Fitting a minibinder to a universal stress protein

How do you hold on to a surface that offers both the polar backbone of a beta strand and a patch of oily side chains? The backbone calls for precisely aligned hydrogen bonds, the side chains for a matching shape that keeps water out. That is our problem with this universal stress protein from Natronorubrum.

Here is the target: MYHILVPVDEHVDRAQMELDYLKSLPADRDATQITVAHAYENEPRDDRPVERPEAVRVAIRELEADGFAVQHREISGPPSDGIISLADDLEADAIVMAGRKRAPTAKVVFGSVTQSVILNSTCPVTVVGISE

And here is our starting minibinder, 89 residues long: MKLYEKNALKILELMSELLNLSEGFPISFTFFMGKYASVEFVIDYKNKKGEKIHKRFFKYVKGSKDEQKIIDILEEIIKYLEKLIEEVK

In silico complex, binder last:
């Protein structure tokens, strides 16, 4: 079983870049599991947790429709540490993410989360493009 | 594995440049550095004649002293992208 970890935030456009790449893979769907991993933008309060963001729901729906086995995980704590730790715990074979551009000027291409994941991951990281 | 010294800074700069130059194209860039290092870069585009081009770069290195080979293929990809941009602009 080949296992892909796909971090997703609240931005549907960013998730769509990752989905377009994953749907294009010639991978055997029966031999591939995808984990959609989300970190909440704000910590949940003591009241009921908010529902899954639209980006997470869209990602799960479209990947399942394309034949992948999909599961969902929440990432707690700092996003980059959480992504790396979850990939390690799941023994993921790959992480797929869209890069993030914070400013138009100088050299900052990926956000700090993407850069940290690339440098510290225990498995290969695929970046499928840069999104704002 | 740990990247060290000037090589780590150079590799980060080259990755950033590679991704910026490839903006607007369908790409995938895969990187790993641990017991081995590997880079894969794939780009699809249409050339001036309207032909679909699929281009893949790949390098695998075993051993940390070979970090220069990772720098070398990143620079090769960047040179390719610079020429591509001049041709399709």
């Amino acid at each position: 079983m080949y296992h892909i970890l796909v971090p997703v935030d609240e931005h549907v456009d960013r998730a769509q870049m990752e989905l377009d790449y994953l749907k294009s893979l010639p991978a055997d769907r029966d031999a591939t599991q995808i984990t959609v991993a989300h970190a909440y933008e704000n910590e949940p309060r003591d009241d009921r947790p908010v529902e899954r963001p639209e980006a997470v729901r869209v990602a799960i729906r479209e990947l399942e429709a394309d034949g992948f086995a999909v599961q969902h995980r929440e990432i707690s704590g700092p996003p980059s540490d959480g992504i790396i730790s979850l990939a390690d715990d799941l023994e993921a074979d790959a992480i797929v993410m869209a890069g993030r551009k914070r400013a138009p000027t100088a050299k900052v291409v990926f956000g700090s989360v993407t850069q940290s994941v690339i440098l510290n991951s225990t498995c290969p990281v695929t970046v499928v493009g840069i999104s704002e | 594995m740990k990247l060290y010294e000037k090589n780590a800074l150079k590799i980060l700069e080259l990755m950033s440049e590679l991704l910026n130059l490839s903006e607007g194209f369908p790409i995938s860039f895969t990187f790993f550095m641990g017991k081995y290092a590997s880079v894969e870069f794939v780009i699809d585009y249409k050339n001036k004649k309207g032909e679909k081009i699929h281009k893949r770069f790949f390098k695998y290195v075993k051993g940390s002293k070979d970090e220069q080979k990772i720098i070398d293929i990143l620079e090769e990809i960047i040179k390719y992208l610079e020429k591509l941009i001049e041709e399709v602009k």

The binder pairs its first strand with the target's strand at Val125 and Val127, and lays its first helix across the neighboring side chains. Every structure and binding change I describe is a computer prediction, not an experimental observation. We compare each mutant with the current lead, initially the starting design, and keep its replacements only if it improves on that lead.

We begin with tryptophan in place of Leu19, a binder helix residue that touches the target's Phe110, Val127 and Ile130. In this binder, the replacement is predicted to reduce binding. The indole reaches the target's Val108, Val128 and Gly129, but the binder's Leu12 loses target Leu119, and its Met15 loses target Ile118. Perhaps the larger ring unsettles the helix.

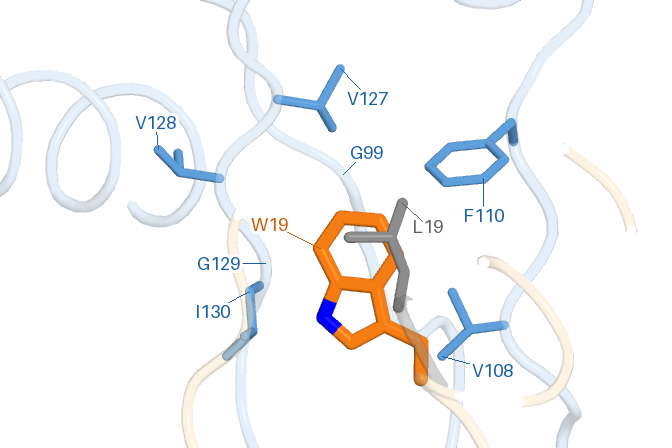
Tryptophan in place of Leu19, with the old side chain gray, the new one orange, and target residues, including Val108, Phe110 and Val127, blue. Each close-up shows one of several predicted models, with close polar atoms joined by dashes; only those that persist from model to model count as bonds in the text.

On the binder's strand, take arginine in place of Phe31, which rests against the target's Ile118 and pairs its backbone with Val125. This mutant is expected to bind the target worse. Arginine keeps both contacts and adds a hydrogen bond to the backbone of Ile118, but the binder shifts. That bond probably cannot repay the cost of putting a charge in oily surroundings.

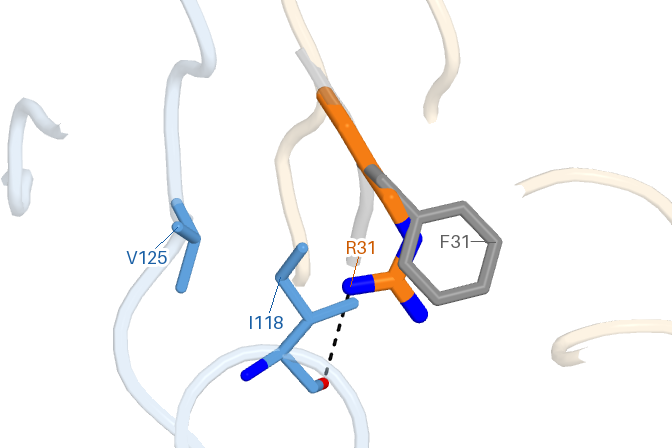
Arginine in place of Phe31, beside target Ile118 and Val125.

Next door we try valine in place of Phe32, whose ring lies across the target's Thr122, Cys123 and Pro124. For this mutant, the modelled interface is weaker. Valine reaches only Pro124, so it seems too short to cover this target loop.

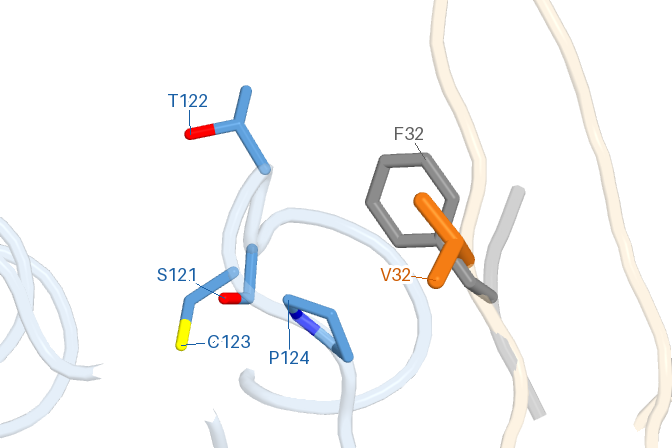
Valine in place of Phe32, with the target loop from Ser121 to Pro124.

Now combine tyrosine in place of Leu19, valine in place of Ser28 and valine in place of Phe32. On the target, the leucine touches Phe110, Val127 and Ile130, the strand's serine touches Tyr21, and the phenylalanine covers the Pro124 loop. The prediction is that this mutant will lose a great deal of affinity. Tyrosine hydrogen-bonds to the backbone of Ile130 but leaves Phe110 and Val127, and Val32 misses target Thr122. The binder also shifts, and its Glu23 loses a salt bridge to target Lys101. We cannot pin the whole loss on any one replacement.

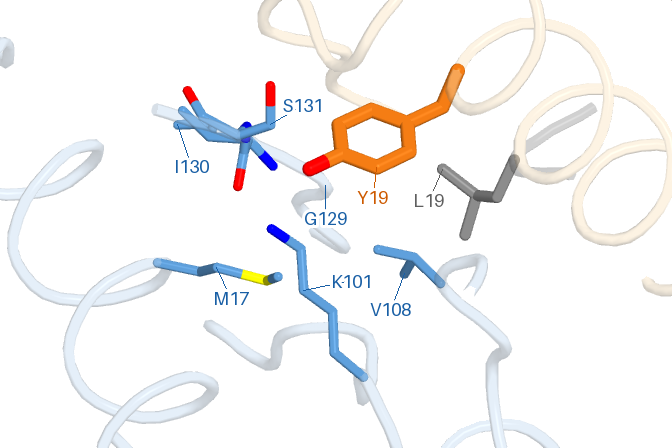
Tyrosine in place of Leu19 near target Val108, Gly129 and Ile130, with the old binder laid onto the new pose.

Consider glutamate in place of Phe31, the ring beside the target's Ile118 and Val125. In the model, this replacement sharply reduces binding. Glutamate touches target Pro124, giving up both Ile118 and the backbone pairing with Val125. A carboxylate is costly to strip of water, which may be why it pulls away.

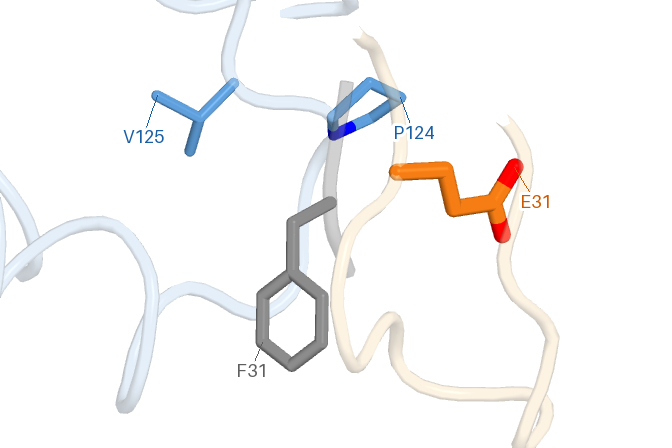
Glutamate in place of Phe31 near target Pro124 and Val125, with the old binder laid onto the new pose.

Back on the helix, we put glutamate in place of Ser16, which only grazes the target's Val109 and Phe110. This mutant is predicted to bind the target better. Glutamate lies against both residues and hydrogen-bonds to the backbone of Phe110. Its length probably lets the carbon chain meet the oily loop while the tip finds a polar partner. This becomes the current lead, and Glu16 carries forward.

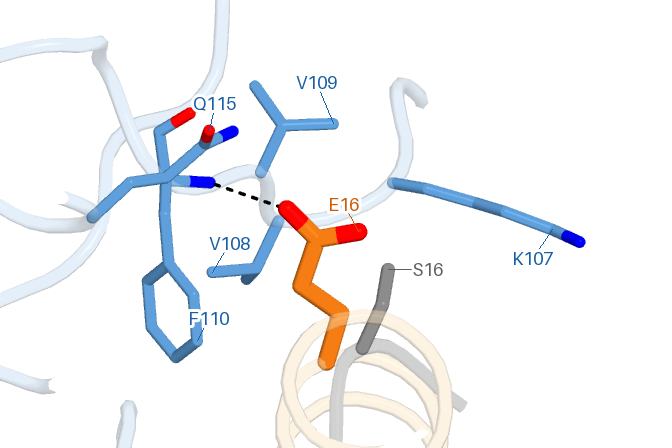
Glutamate in place of Ser16, with the target loop from Lys107 to Phe110.

The next mutant has serine in place of Asn20, asparagine in place of Gly24 and histidine in place of Phe32. The helix residue Asn20 touches the target's Lys107 and Val108 and bonds to the latter's backbone, the loop glycine has no lasting contact, and the phenylalanine covers the Pro124 loop. The computed interface binds less well. Serine keeps the hydrogen bond but loses the close fit with Val108, and Asn24 finds no steady partner. Histidine trades packing against target Thr122 for a bond to its backbone. Lost packing may be the cause, though the effects are entangled.

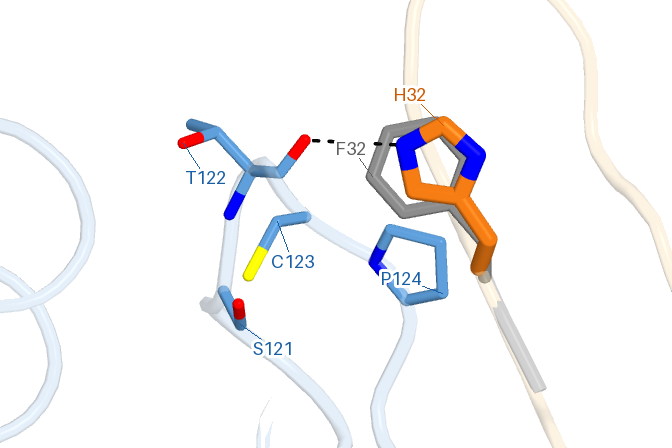
Histidine in place of Phe32, beside target Thr122, Cys123 and Pro124.

Now take serine in place of Leu12, tyrosine in place of Glu23 and tyrosine in place of Phe29. The helix leucine sits among the target's Phe110, Gln115, Ile118 and Leu119, the loop glutamate meets Lys101 and Ile130, and the strand phenylalanine pairs with Val127. This mutant is expected to lose substantial affinity. Serine retains only Gln115, now with a hydrogen bond. The binder's Tyr23 keeps its neighbors without the salt bridge, while Tyr29 preserves the pairing and leans on target Val127. Both the uncovered oily patch and the missing charge pair could contribute.

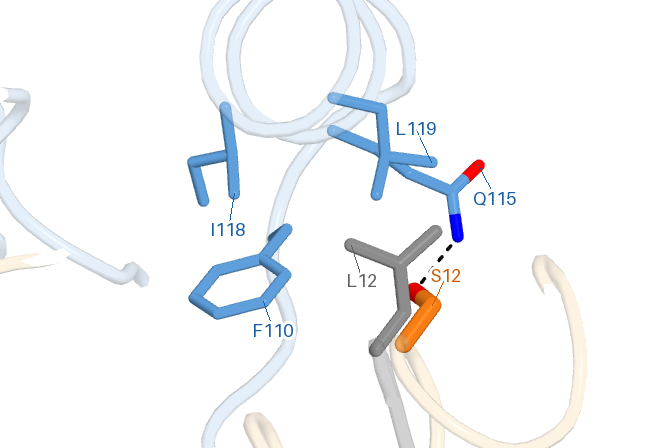
Serine in place of Leu12, facing target Phe110, Gln115, Ile118 and Leu119.

What about methionine in place of Phe25, a binder loop residue with no persistent target contact? In this binder, the replacement greatly reduces predicted binding. Methionine merely brushes the target's Ile130 and Ser131, so the contacts do not explain the result. The ring might support the binder's own loop, but that is a guess.

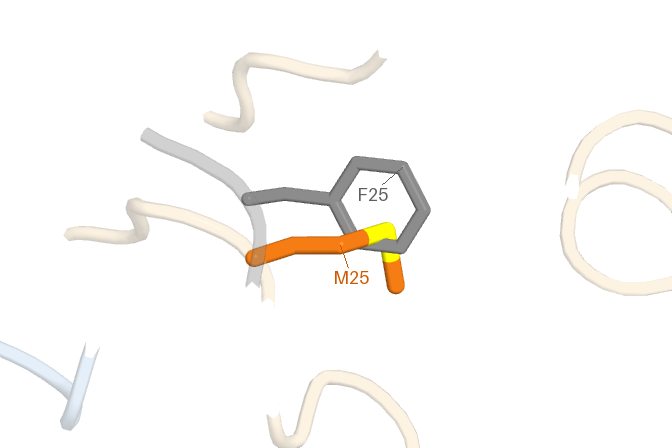
Methionine in place of Phe25, with no target residue near enough to draw.

In the same loop we try tryptophan in place of Glu23, which forms the salt bridge with target Lys101 and touches Ile130. This mutant is computed to bind the target worse. The indole spreads over the target's Met17, Lys101, Val108 and Ile130, but the wider contact apparently cannot make up for the charge pair.

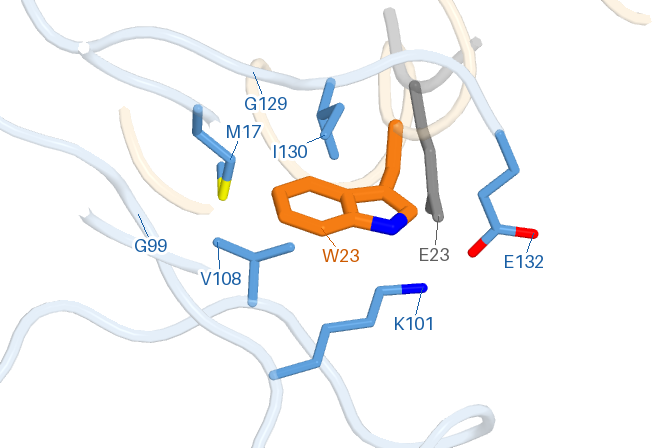
Tryptophan in place of Glu23, among target Met17, Lys101, Val108 and Ile130.

Next comes aspartate in place of Asn20, the helix residue against the target's Lys107 and Val108. For this mutant, the predicted interface binds worse. Aspartate keeps those contacts, including the bond to the Val108 backbone, and adds a salt bridge with Lys107. The contacts leave the loss unexplained, although burying a charge can cost more than pairing it returns.

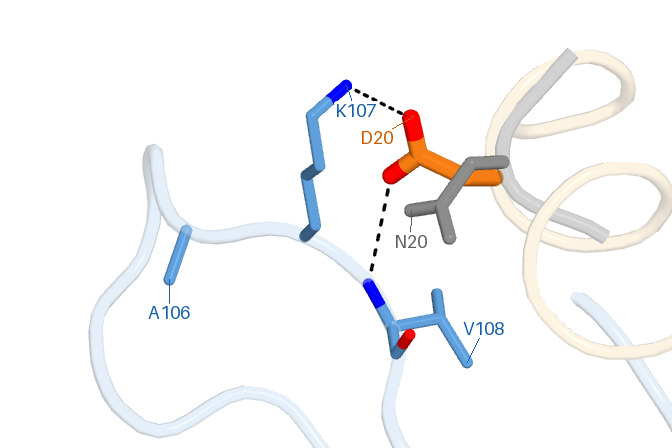
Aspartate in place of Asn20, beside target Ala106, Lys107 and Val108.

Now we put phenylalanine in place of Leu12, leucine in place of Ser22 and tyrosine in place of Phe31. The old leucine meets the target's Phe110, Gln115, Ile118 and Leu119, the loop serine has no steady partner, and the old phenylalanine meets Ile118 and Val125. The prediction is that this mutant will gain affinity. The ring at 12 gives up target Leu119 but adds Thr114 and Val127. Tyrosine keeps the old contacts and picks up Leu119, while Leu22 just skims target Ser131. Along the binder's helix, Glu5 now touches target Leu119, and Leu9 touches target Gln115 and Leu119. Fuller coverage of the target's helix is a plausible reason, though no single replacement can claim it. All three join Glu16 in the current lead.

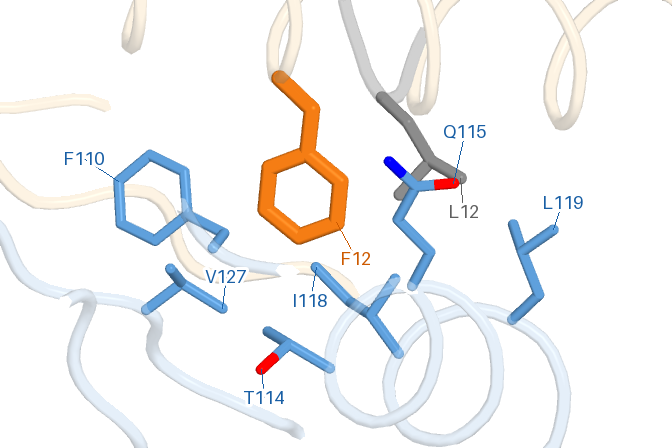
Phenylalanine in place of Leu12, among target Phe110, Thr114, Gln115, Ile118 and Val127.

On this lead, try methionine in place of Phe32, which still spans the target's Thr122 to Pro124. The replacement cuts modelled binding severely. Methionine misses Thr122, and the binder's helix loses some contact with target Thr114, Gln115 and Leu119. Like valine and histidine, it covers less of the loop, suggesting that a broad, nonpolar ring matters here.

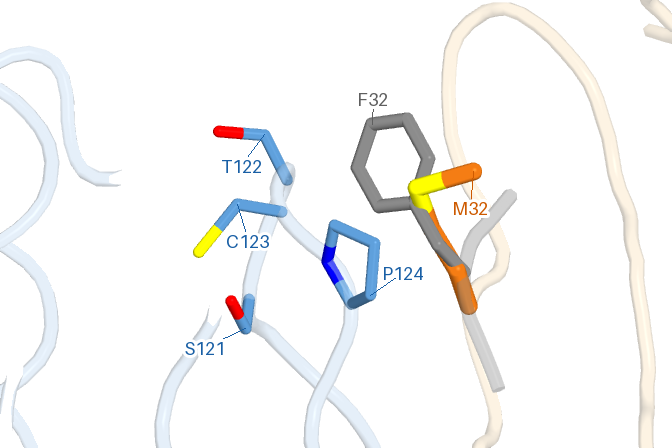
Methionine in place of Phe32, with target Ser121 through Pro124.

Consider arginine in place of Phe12, phenylalanine in place of Leu22 and leucine in place of Pro26. The old ring nestles between the target's Phe110, its helix and Val127, while the leucine brushes Ser131 and the strand proline brushes Gly129 and Ile130. This mutant is predicted to bind the target about as well. Arginine keeps Phe110 and hydrogen-bonds to Gln115, the new phenylalanine's backbone bonds to Ser131, and the new leucine settles against Ile130. These gains may offset the missing ring. The current lead stays.

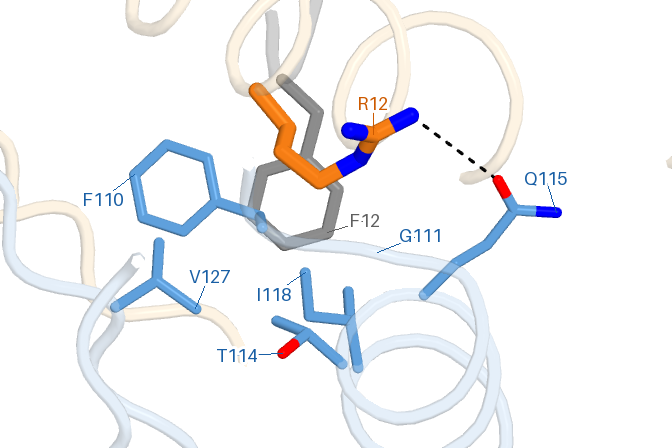
Arginine in place of Phe12, near target Phe110, Thr114 and Gln115.

Then we have lysine in place of Leu19, aspartate in place of Phe25 and threonine in place of Ser28. Here the leucine contacts the target's Val108, Phe110 and Gly129, the phenylalanine skims Gly129 to Ser131, and the serine skims Tyr21 and the target strand. The computed interface binds worse. Lysine leaves Val108 and Phe110 to lie along Gly129 to Ser131, aspartate makes no lasting contact, and threonine meets Tyr21 and Val128. Trading oily side chains for charges is a likely cause, but none is tested alone.

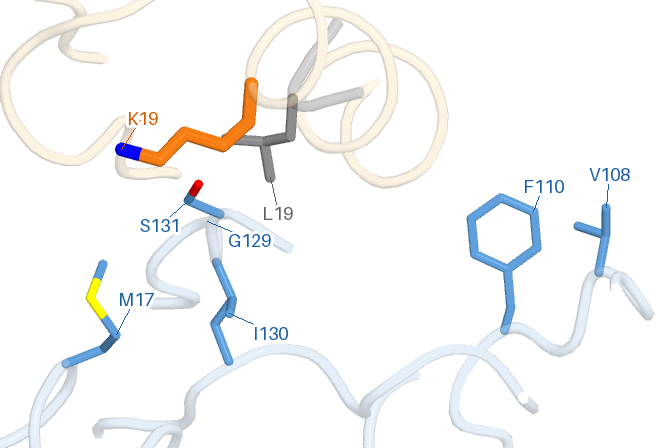
Lysine in place of Leu19, with target Val108, Phe110 and Gly129 through Ser131.

Now take histidine in place of Gly24, tryptophan in place of Thr30 and tryptophan in place of Tyr31. The glycine's backbone bonds to the target's Ser131, the strand threonine touches and hydrogen-bonds to Thr126, and the tyrosine meets Ile118, Leu119 and Val125. This mutant is expected to lose much of its affinity. The model cannot place it reliably, so I have no new contacts to describe. Adjacent indoles might crowd the paired strands, but that is speculation.

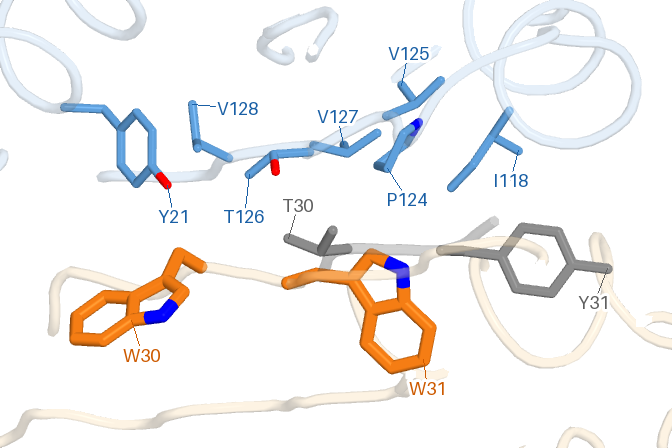
Tryptophans in place of Thr30 and Tyr31, laid onto the earlier design's pose near target Ile118 and Pro124 through Val128.

Returning to the helix, we put glutamine in place of Leu9, which lies against the target's Gln115 and Leu119. In this binder, the replacement is predicted to reduce binding greatly. Glutamine holds no steady contact. The binder's Glu5 loses target Leu119, and its Phe12 exchanges target Thr114 and Val127 for Leu119. Leucine probably helps seat this whole stretch of helix.

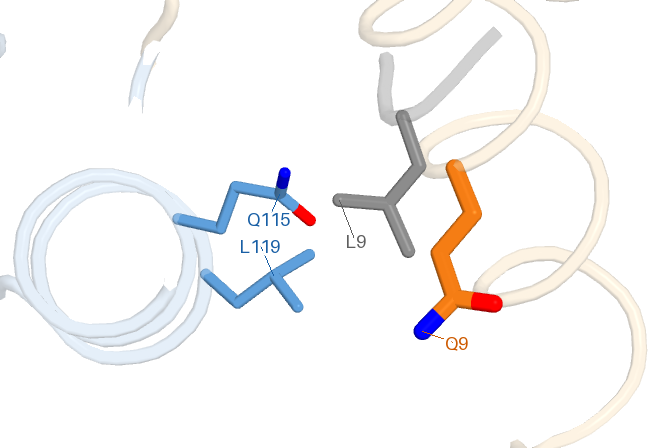
Glutamine in place of Leu9, beside target Gln115 and Leu119.

Our best design therefore has phenylalanine in place of Leu12, glutamate in place of Ser16, leucine in place of Ser22 and tyrosine in place of Phe31. It is predicted to bind far better than the start, and its interface is modelled with confidence.

Here is its sequence: MKLYEKNALKIFELMEELLNLLEGFPISFTYFMGKYASVEFVIDYKNKKGEKIHKRFFKYVKGSKDEQKIIDILEEIIKYLEKLIEEVK

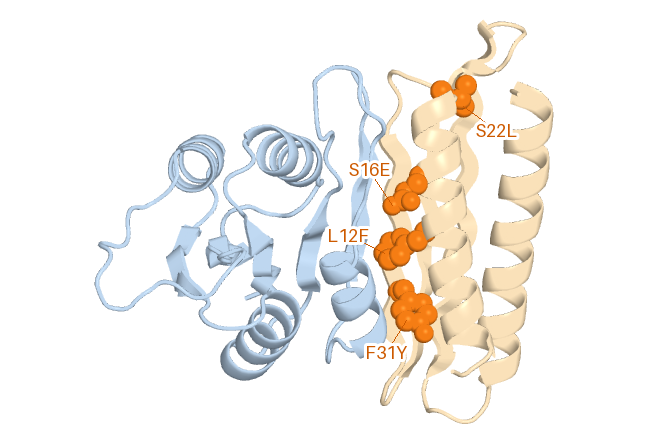
The whole final complex, with the target pale blue, the binder pale orange, and side chains that differ from the start as orange spheres.

So what does this target want? The predictions favor a binder strand paired through positions 27, 29 and 31 with the target's Gly129, Val127 and Val125, with Thr30 bonding to target Thr126. They favor phenylalanine or tyrosine at 31, and phenylalanine at 32 to cover the target's Pro124 loop. On the binder's helix, they favor leucines at 9 and 19 against oily surfaces, with glutamate at 16 and asparagine at 20 reaching the target's loop backbone. Phenylalanine serves well at 12, although arginine is tolerated alongside other replacements. In the binder's loop, they favor keeping Glu23 and Phe25.

They disfavor a charge at 31, a smaller or more flexible side chain at 32, glutamine at 9, aspartate at 20 and bulky rings at 19 or 23. In these models, an added hydrogen bond is most promising when it comes with closer packing and leaves the existing nonpolar fit intact.